A tyrosine preceded by two arginines marked the site, on a strand of the IRS-type PTB domain of human Dok-7. The binder was an antibody Fv, made of a heavy and a light variable domain. All structures and binding outcomes described here were predicted by computation, and none was measured experimentally.

Target sequence: RYALGEVHRFHVTVAPGTKLESGPATLHLCNDVLVLARDIPPAVTGQWKLSDLRRYGAVPSGFIFEGGTRCGYWAGVFFLSSAEGEQISFLFDCIVRGISPTKGPF

Starting design: VH: QVQLQESGPGLVKPSQTLSLTCSFSGFSLTNGNSEIGWIRQPSGKGLEWLAHINGNGDTDYNPSLKSRLTISKDTSKNQVSLKITSVTAADTAVYFCAHSHGYVQGLAYWGQGTLVTVSS VL: DIQMTQSTSSLSASVGDRVTITCRASQSIYNDLNWYQQKPGKAVKLLIYYASLLNSGVPSRFSGSGSGTDYTLTISSLQQEDFATYFCQQAFGSHETFGQGTKLEIK

Modelled complex:
Amino acid sequence: RYALGEVHRFHVTVAPGTKLESGPATLHLCNDVLVLARDIPPAVTGQWKLSDLRRYGAVPSGFIFEGGTRCGYWAGVFFLSSAEGEQISFLFDCIVRGISPTKGPF
Amino acid sequence: QVQLQESGPGLVKPSQTLSLTCSFSGFSLTNGNSEIGWIRQPSGKGLEWLAHINGNGDTDYNPSLKSRLTISKDTSKNQVSLKITSVTAADTAVYFCAHSHGYVQGLAYWGQGTLVTVSS
Amino acid sequence: DIQMTQSTSSLSASVGDRVTITCRASQSIYNDLNWYQQKPGKAVKLLIYYASLLNSGVPSRFSGSGSGTDYTLTISSLQQEDFATYFCQQAFGSHETFGQGTKLEIK
Repeated sequence: RYALGEVHRFHVTVAPGTKLESGPATLHLCNDVLVLARDIPPAVTGQWKLSDLRRYGAVPSGFIFEGGTRCGYWAGVFFLSSAEGEQISFLFDCIVRGISPTKGPF
Repeated sequence: QVQLQESGPGLVKPSQTLSLTCSFSGFSLTNGNSEIGWIRQPSGKGLEWLAHINGNGDTDYNPSLKSRLTISKDTSKNQVSLKITSVTAADTAVYFCAHSHGYVQGLAYWGQGTLVTVSS
Repeated sequence: DIQMTQSTSSLSASVGDRVTITCRASQSIYNDLNWYQQKPGKAVKLLIYYASLLNSGVPSRFSGSGSGTDYTLTISSLQQEDFATYFCQQAFGSHETFGQGTKLEIK
């Protein structure tokens, strides 16, 4: 019996100073793939596999992640402003550890 | 909670291999975001980063020492090991292991350190 | 590689003083800069991470600031227990590096 992973979405603001376009965006997480998409005009602006991330973590103002050399073009450090940084971090931890996250509103 | 403890030989003769072990508890070294590093400090001097290893087995080494360093892990024993080959008196130092979880946490947890003296 | 420079190796101050310790990176490190405190006979203690975030259990008199290549640790009102050596560390590159340390001594 197999269940497909649900897409988890977080509204974030991408910090300036990286190769990513700064501003309002949506972070999509499905299975082990992380996609960052700006809202207007809609476009994918970055994509990563969670297993290729070198480090990540929540901070009071949001969430930071680092793509290592295995990420190729998407290597680098990225900061996302969000009130949901801890929720993002929890979901990342679950998926990286191979634990099915329990869905629920917080 | 999180604890790290270094163990080593105390005294090593020049040209031999120094082997160090970091035993840890309170976290798992099973993913890329969990990391253990080795740092040393010669008497009266600053801190020198040596190497780190994460739960995926990714390693990085201090480039000035890379040819002599090997870091490895045994996750079933909750241990990380560091070997330094061809030691000289310059390798005399206190050796620390330290742990970080996540990008922005820094090395939040350190062992107390173990002194290694390289002497004839 | 990224070199970290703490230009002051020793600094004298009195209890109650405002103290600043500086750290410069040889290239931009995007706030991936940590500060540590070391006292003889004690474990190294993380004070500040990501340039400005206070680690759990660290007194609020400690603060960090800076960006790009220039970073500062500030102690707003020095206490007797703050006499120690302070190290900055960059973790942006794959090869982490520490500054040389700044020893804070009683005047």

Residues were numbered sequentially along each chain, without an antibody numbering scheme. Each mutant was made from, and compared with, the working design, meaning the highest-ranked design up to that point.

The first mutant carried heavy N33Y, in CDR-H1. The starting design could not be placed reliably on the target, so the asparagine had no assignable contacts. The mutant ranked lower and was set aside. Its placement was also uncertain, leaving no structural explanation for the cost of the larger, aromatic side chain.

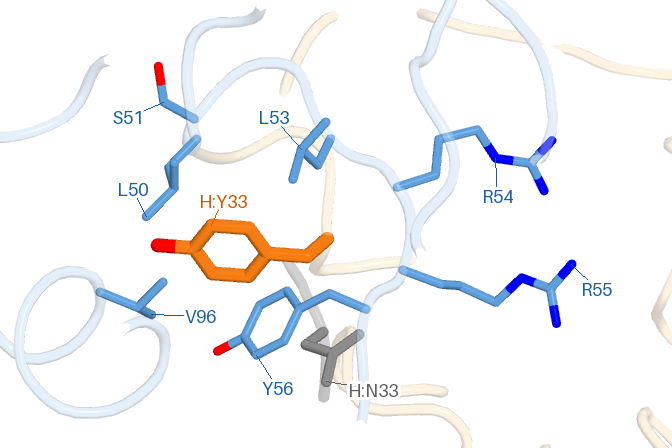
Heavy N33Y is shown with the old side chain in gray, the new one in orange and nearby target residues, including R54, R55 and Y56, in blue. The close-ups each come from a single predicted structure, whose polar contacts are dashed; only those that persist from model to model count as bonds in the text.

Light L53K exchanged a CDR-L2 leucine, likewise without assignable contacts, for a positively charged lysine. This mutant ranked far higher and became the working design. The complex now had a well-defined arrangement, yet the lysine made no persistent contact with the target. Removing an exposed hydrophobic group may have helped indirectly, but the contacts did not explain the gain.

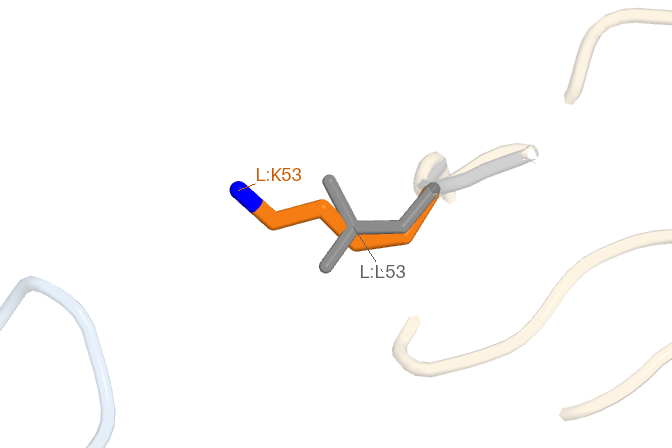
Light L53K is shown with the old binder laid onto the new pose and no target residue near enough to draw.

In CDR-H3, heavy Y103E replaced a tyrosine that lay against target R55, Y56, I64 and V77 and shared a backbone-to-backbone hydrogen bond with target Y56. The swap ranked lower and was dropped. Glutamate found no lasting partner, and the binder shifted: heavy N33 left target Y56, while heavy N56 and D58 met target R70 and T69, respectively. A negative charge near the target's arginines apparently could not substitute for a ring that covered nonpolar surface and probably held the backbones in register.

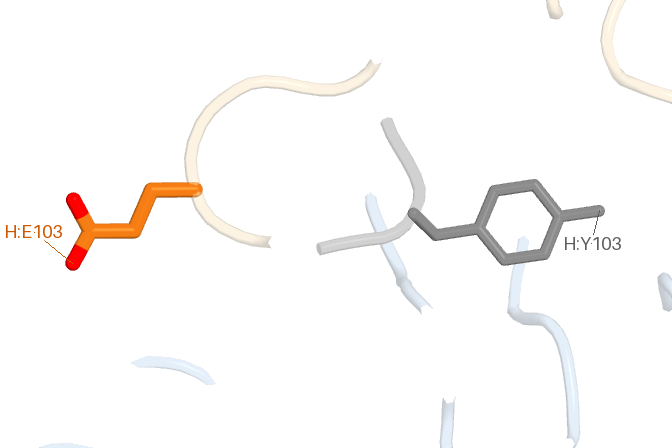
Heavy Y103E is shown with the old binder superimposed on the new pose and no target residue within drawing range.

At the next position, heavy V104L lengthened a side chain that rested on target V59. The mutant ranked far lower, so valine stayed. No reliable arrangement of the complex remained from which to read new contacts. Leucine reaches farther than valine and branches farther from the backbone, so a plausible reading was that the space beside target V59 suited only a compact residue.

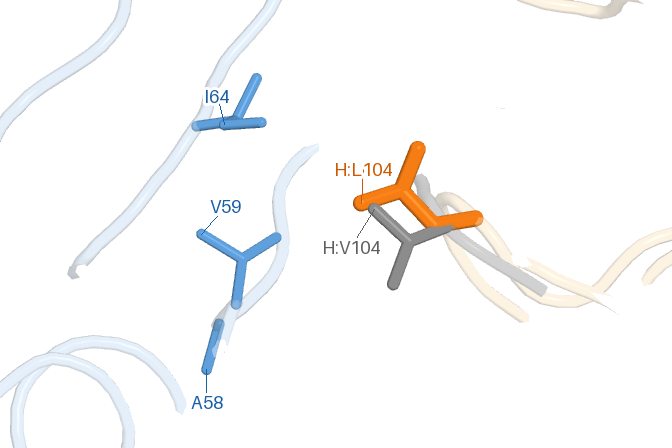
Heavy V104L is shown beside target A58, V59 and I64.

Light G93Y put a tyrosine in place of a CDR-L3 glycine whose backbone hydrogen-bonded to target R55. It ranked higher and was carried forward alongside light L53K. The tyrosine itself held no consistent contact with the target. Elsewhere, heavy N33 paired its backbone with that of target R54, heavy N54 settled against the same arginine, and heavy D58 reached target T69, although CDR-H2 lost hydrogen bonds to target S51 and L53. The benefit was probably indirect, perhaps from a less flexible CDR-L3 adjusting how the Fv sat.

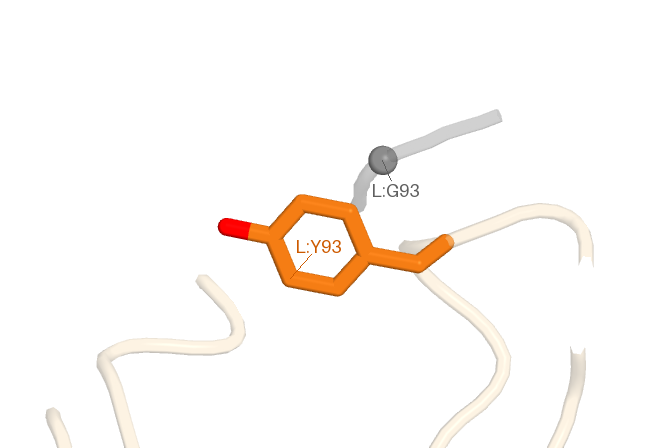
Light G93Y is shown with no target residue close enough to appear.

Heavy G32W/N54S/G102W altered all three heavy CDRs. Heavy G32 had grazed target L53 and R54, heavy G102 had grazed target R55 and Y56, and heavy N54 had leaned on target R54 and hydrogen-bonded to its backbone. The combination ranked far lower and was discarded. Both tryptophans found partners, heavy W32 against target L50, L53, Y56 and V96, and heavy W102 against target Y56 and D93. However, the serine was disengaged, the binder moved, and heavy N33 lost its backbone pairing with target R54. The added bulk may have pushed the loops off their seat despite the extra packing, although this mutant alone could not separate the swaps.

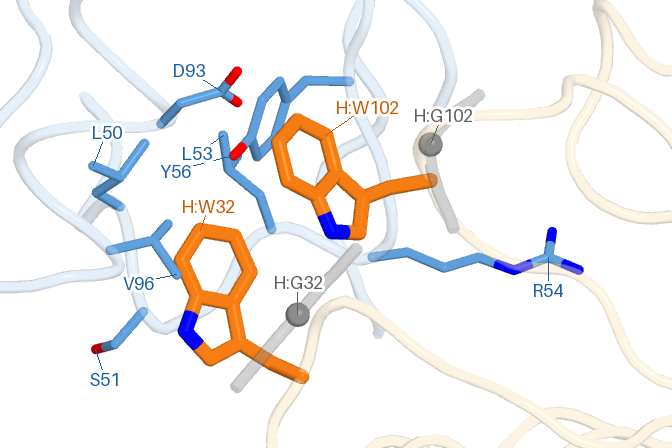
Heavy G32W/G102W is shown among target residues including L50, L53, Y56, D93 and V96.

Another combination was heavy N33V/G57Q/G102F. Heavy N33 had hydrogen-bonded to the target backbone at R54 and Y56 and lain against target R55 and Y56. Heavy G57, in CDR-H2, had no regular partner, and heavy G102 only brushed target R55 and Y56. This mutant also ranked far lower and was not kept. It could not be positioned with confidence, so its contacts were unknown. An aromatic residue at heavy position 102 was common to both triple mutants, which suggested crowding against the target strand, but the other swaps could have contributed.

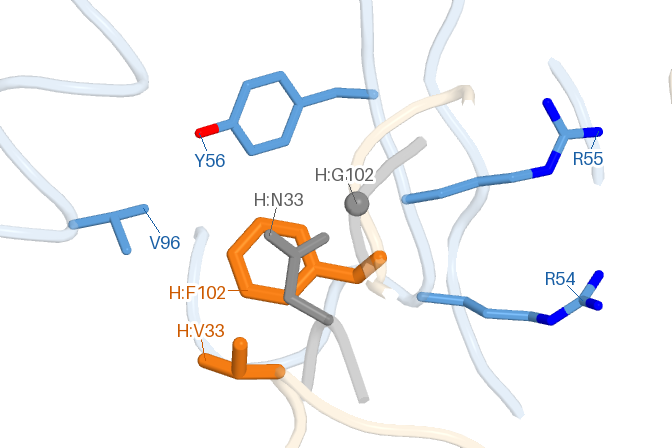
Heavy N33V/G102F is shown near target R54, R55, Y56 and V96, with the old binder laid onto the new pose.

Light A91G removed the methyl group from a CDR-L3 residue that hydrogen-bonded through its backbone to target R55. The ranking was essentially unchanged, and the working design stayed as it was. Glycine made the same bond, as expected of an interaction that needs no side chain. Small changes elsewhere may have offset one another: light F92 gained contact with target I64, while light E96 lost its salt bridge to target R54.

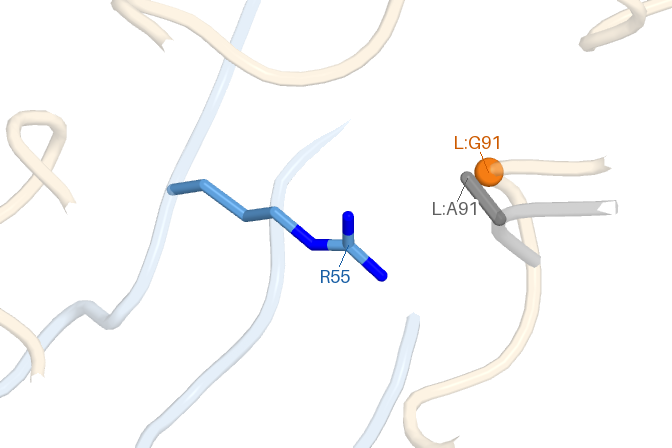
Light A91G is shown with target R55.

Heavy N54Q was next combined with light K53V/F92W. In the working design, heavy N54 engaged target R54 and its backbone, and light K53 now touched target P60. Light F92, in CDR-L3, covered target V77 and F79 while its backbone bonded to target R55. The mutant ranked about level and was not adopted. Glutamine still touched target R54, valine still met target P60, and tryptophan extended the packing to target I64, but the hydrogen bonds from heavy 54 and light 92 were gone. Added nonpolar contact may have balanced those losses. A positive charge at light 53 appeared dispensable, at least in this combination.

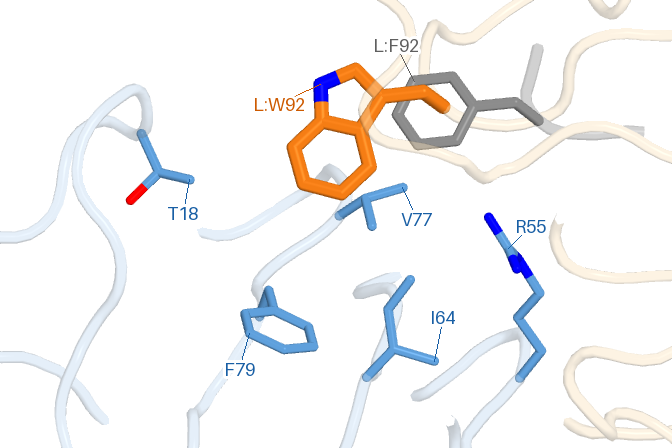
Light F92W is shown with target T18, R55, I64, V77 and F79.

Heavy N31S shortened a CDR-H1 asparagine that sat against target V96, on a helix. It ranked neither clearly higher nor lower, and asparagine was retained. Serine only skimmed the valine, while CDR-H2 regained hydrogen bonds to the target backbone at S51 and L53. The contact with target V96 therefore seemed peripheral, or easily compensated.

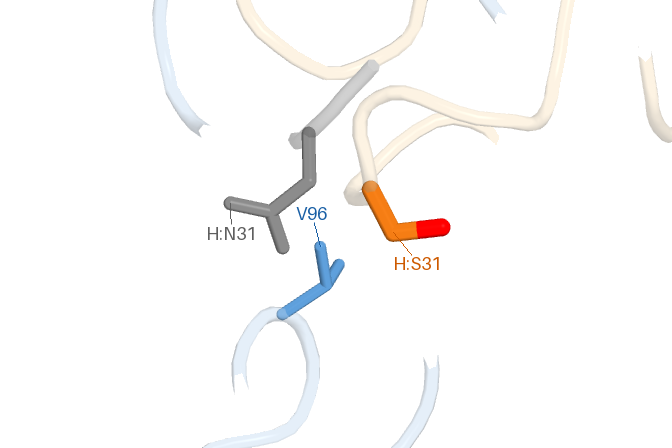
Heavy N31S is shown next to target V96.

Heavy N54S was then tested alone, removing the CDR-H2 amide that lay on target R54 and bonded to its backbone. The rank stayed about the same, and the swap was not carried forward. Serine made only glancing contact with the arginine, but heavy H52 moved against it and heavy N56 bonded to the backbone of target S51, so neighbors probably covered the loss. By inference, the large drop with heavy G32W/N54S/G102W owed more to one or both tryptophans than to the serine.

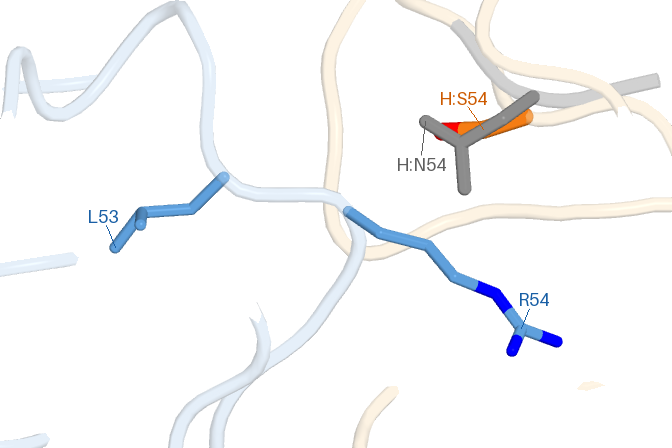
Heavy N54S is shown beside target L53 and R54.

Heavy V104P was paired with light D32I/A91G. Heavy V104 had rested on target V59, light D32 in CDR-L1 had scarcely reached target R55, and light A91 had bonded to that arginine through its backbone. The mutant ranked higher, and all three swaps entered the working design. Proline kept the contact with target V59, glycine kept the backbone bond, and isoleucine packed against target I64. Proline may have stiffened CDR-H3 without the reach of leucine, and isoleucine may have suited the nonpolar patch better than a poorly engaged aspartate. Because light A91G alone had been neutral, the gain probably involved one or both of the other swaps, but neither was isolated.

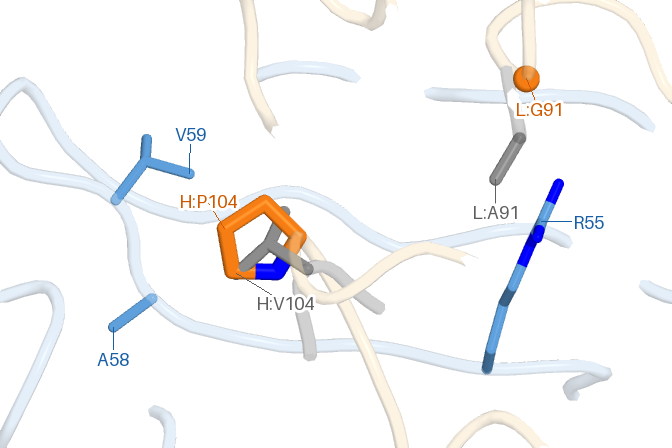
Heavy V104P and light A91G are shown with target R55, A58 and V59.

Heavy N33F replaced an asparagine that now lay against target Y56 and hydrogen-bonded to its backbone. The result was a near tie, leaving the working design in place. Phenylalanine spread over target L53, R54, Y56 and V96, while CDR-H2 lost hydrogen bonds to target S51 and T69. Broader packing seemed to have been traded for polar contacts. Tyrosine here had ranked lower, but in a different background, so the difference could not be assigned to its hydroxyl.

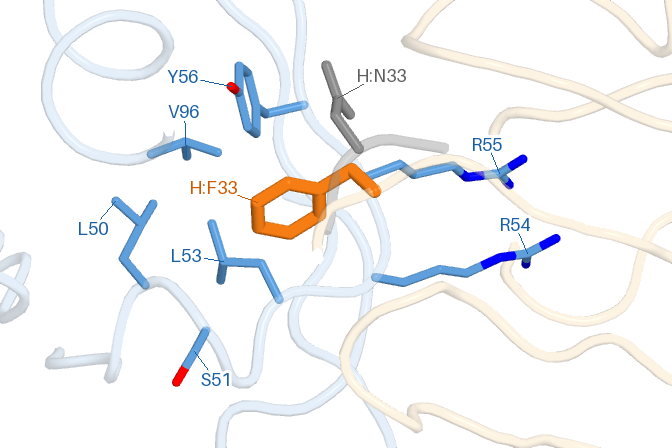
Heavy N33F is shown among target residues including L53, R54, Y56 and V96.

Light Y30N substituted a small amide for a CDR-L1 tyrosine that touched G17 in a target loop. The ranking hardly moved, and tyrosine was kept. Asparagine contacted target F79 instead, as did light I32 and F92. This position apparently had alternative partners and did not require a ring.

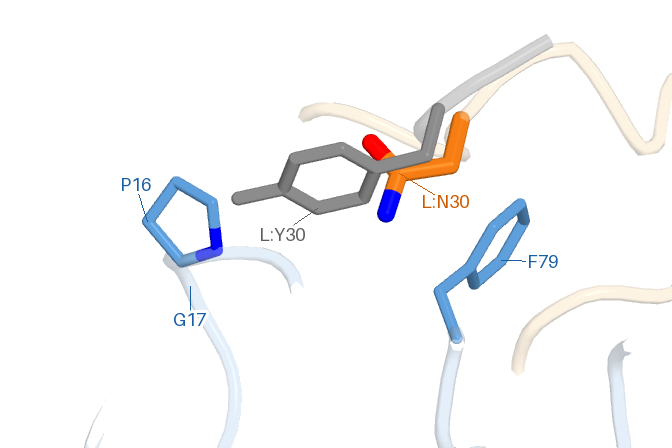
Light Y30N is shown with target P16, G17 and F79.

The best design overall carried heavy V104P and light D32I/L53K/A91G/G93Y. It ranked far higher than the starting design, and its interface was predicted with confidence.

Final design: VH: QVQLQESGPGLVKPSQTLSLTCSFSGFSLTNGNSEIGWIRQPSGKGLEWLAHINGNGDTDYNPSLKSRLTISKDTSKNQVSLKITSVTAADTAVYFCAHSHGYPQGLAYWGQGTLVTVSS VL: DIQMTQSTSSLSASVGDRVTITCRASQSIYNILNWYQQKPGKAVKLLIYYASKLNSGVPSRFSGSGSGTDYTLTISSLQQEDFATYFCQQGFYSHETFGQGTKLEIK

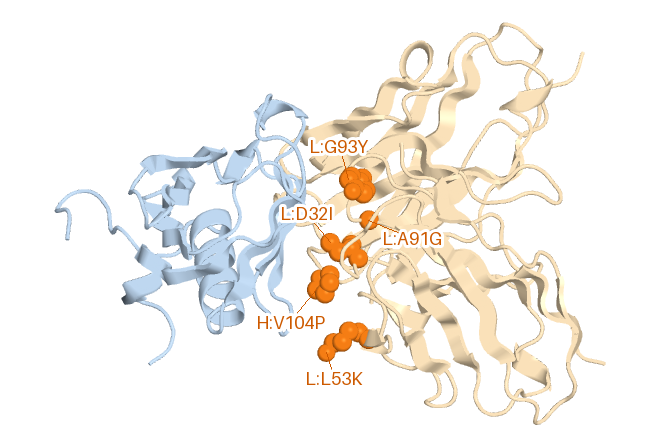
The whole final complex is shown with the target in pale blue, the binder in pale orange and the side chains that differ from the start as orange spheres.

Taken together, the predictions favored a binder built around the target strand from R54 to Y56. At its center they favored tyrosine at heavy 103, which paired backbones with target Y56, hydrogen-bonded to target R55 and E66, and covered target I64, F65 and V77. Acidic side chains complemented the arginines, heavy E35 meeting target R54 and light E96 meeting both R54 and R55, although neither acid was varied. Polar CDR-H2 residues, heavy N54, N56 and D58, bonded to the target backbone around S51, L53 and T69. Nonpolar side chains suited the neighboring surface: compact proline or valine at heavy 104 against target V59, isoleucine at light 32 against target I64, and an aromatic ring at light 92 against target V77.

Lysine at light 53 and tyrosine at light 93 were favored over the starting residues for reasons that direct contacts did not reveal, while heavy 31 and 54 and light 30 and 91 tolerated smaller side chains. The changes to avoid, for predicted binding, were glutamate at heavy 103, leucine at heavy 104, tyrosine at heavy 33 in the starting background and, on the evidence of combined swaps only, bulky aromatics in place of the heavy glycines at 32 and 102.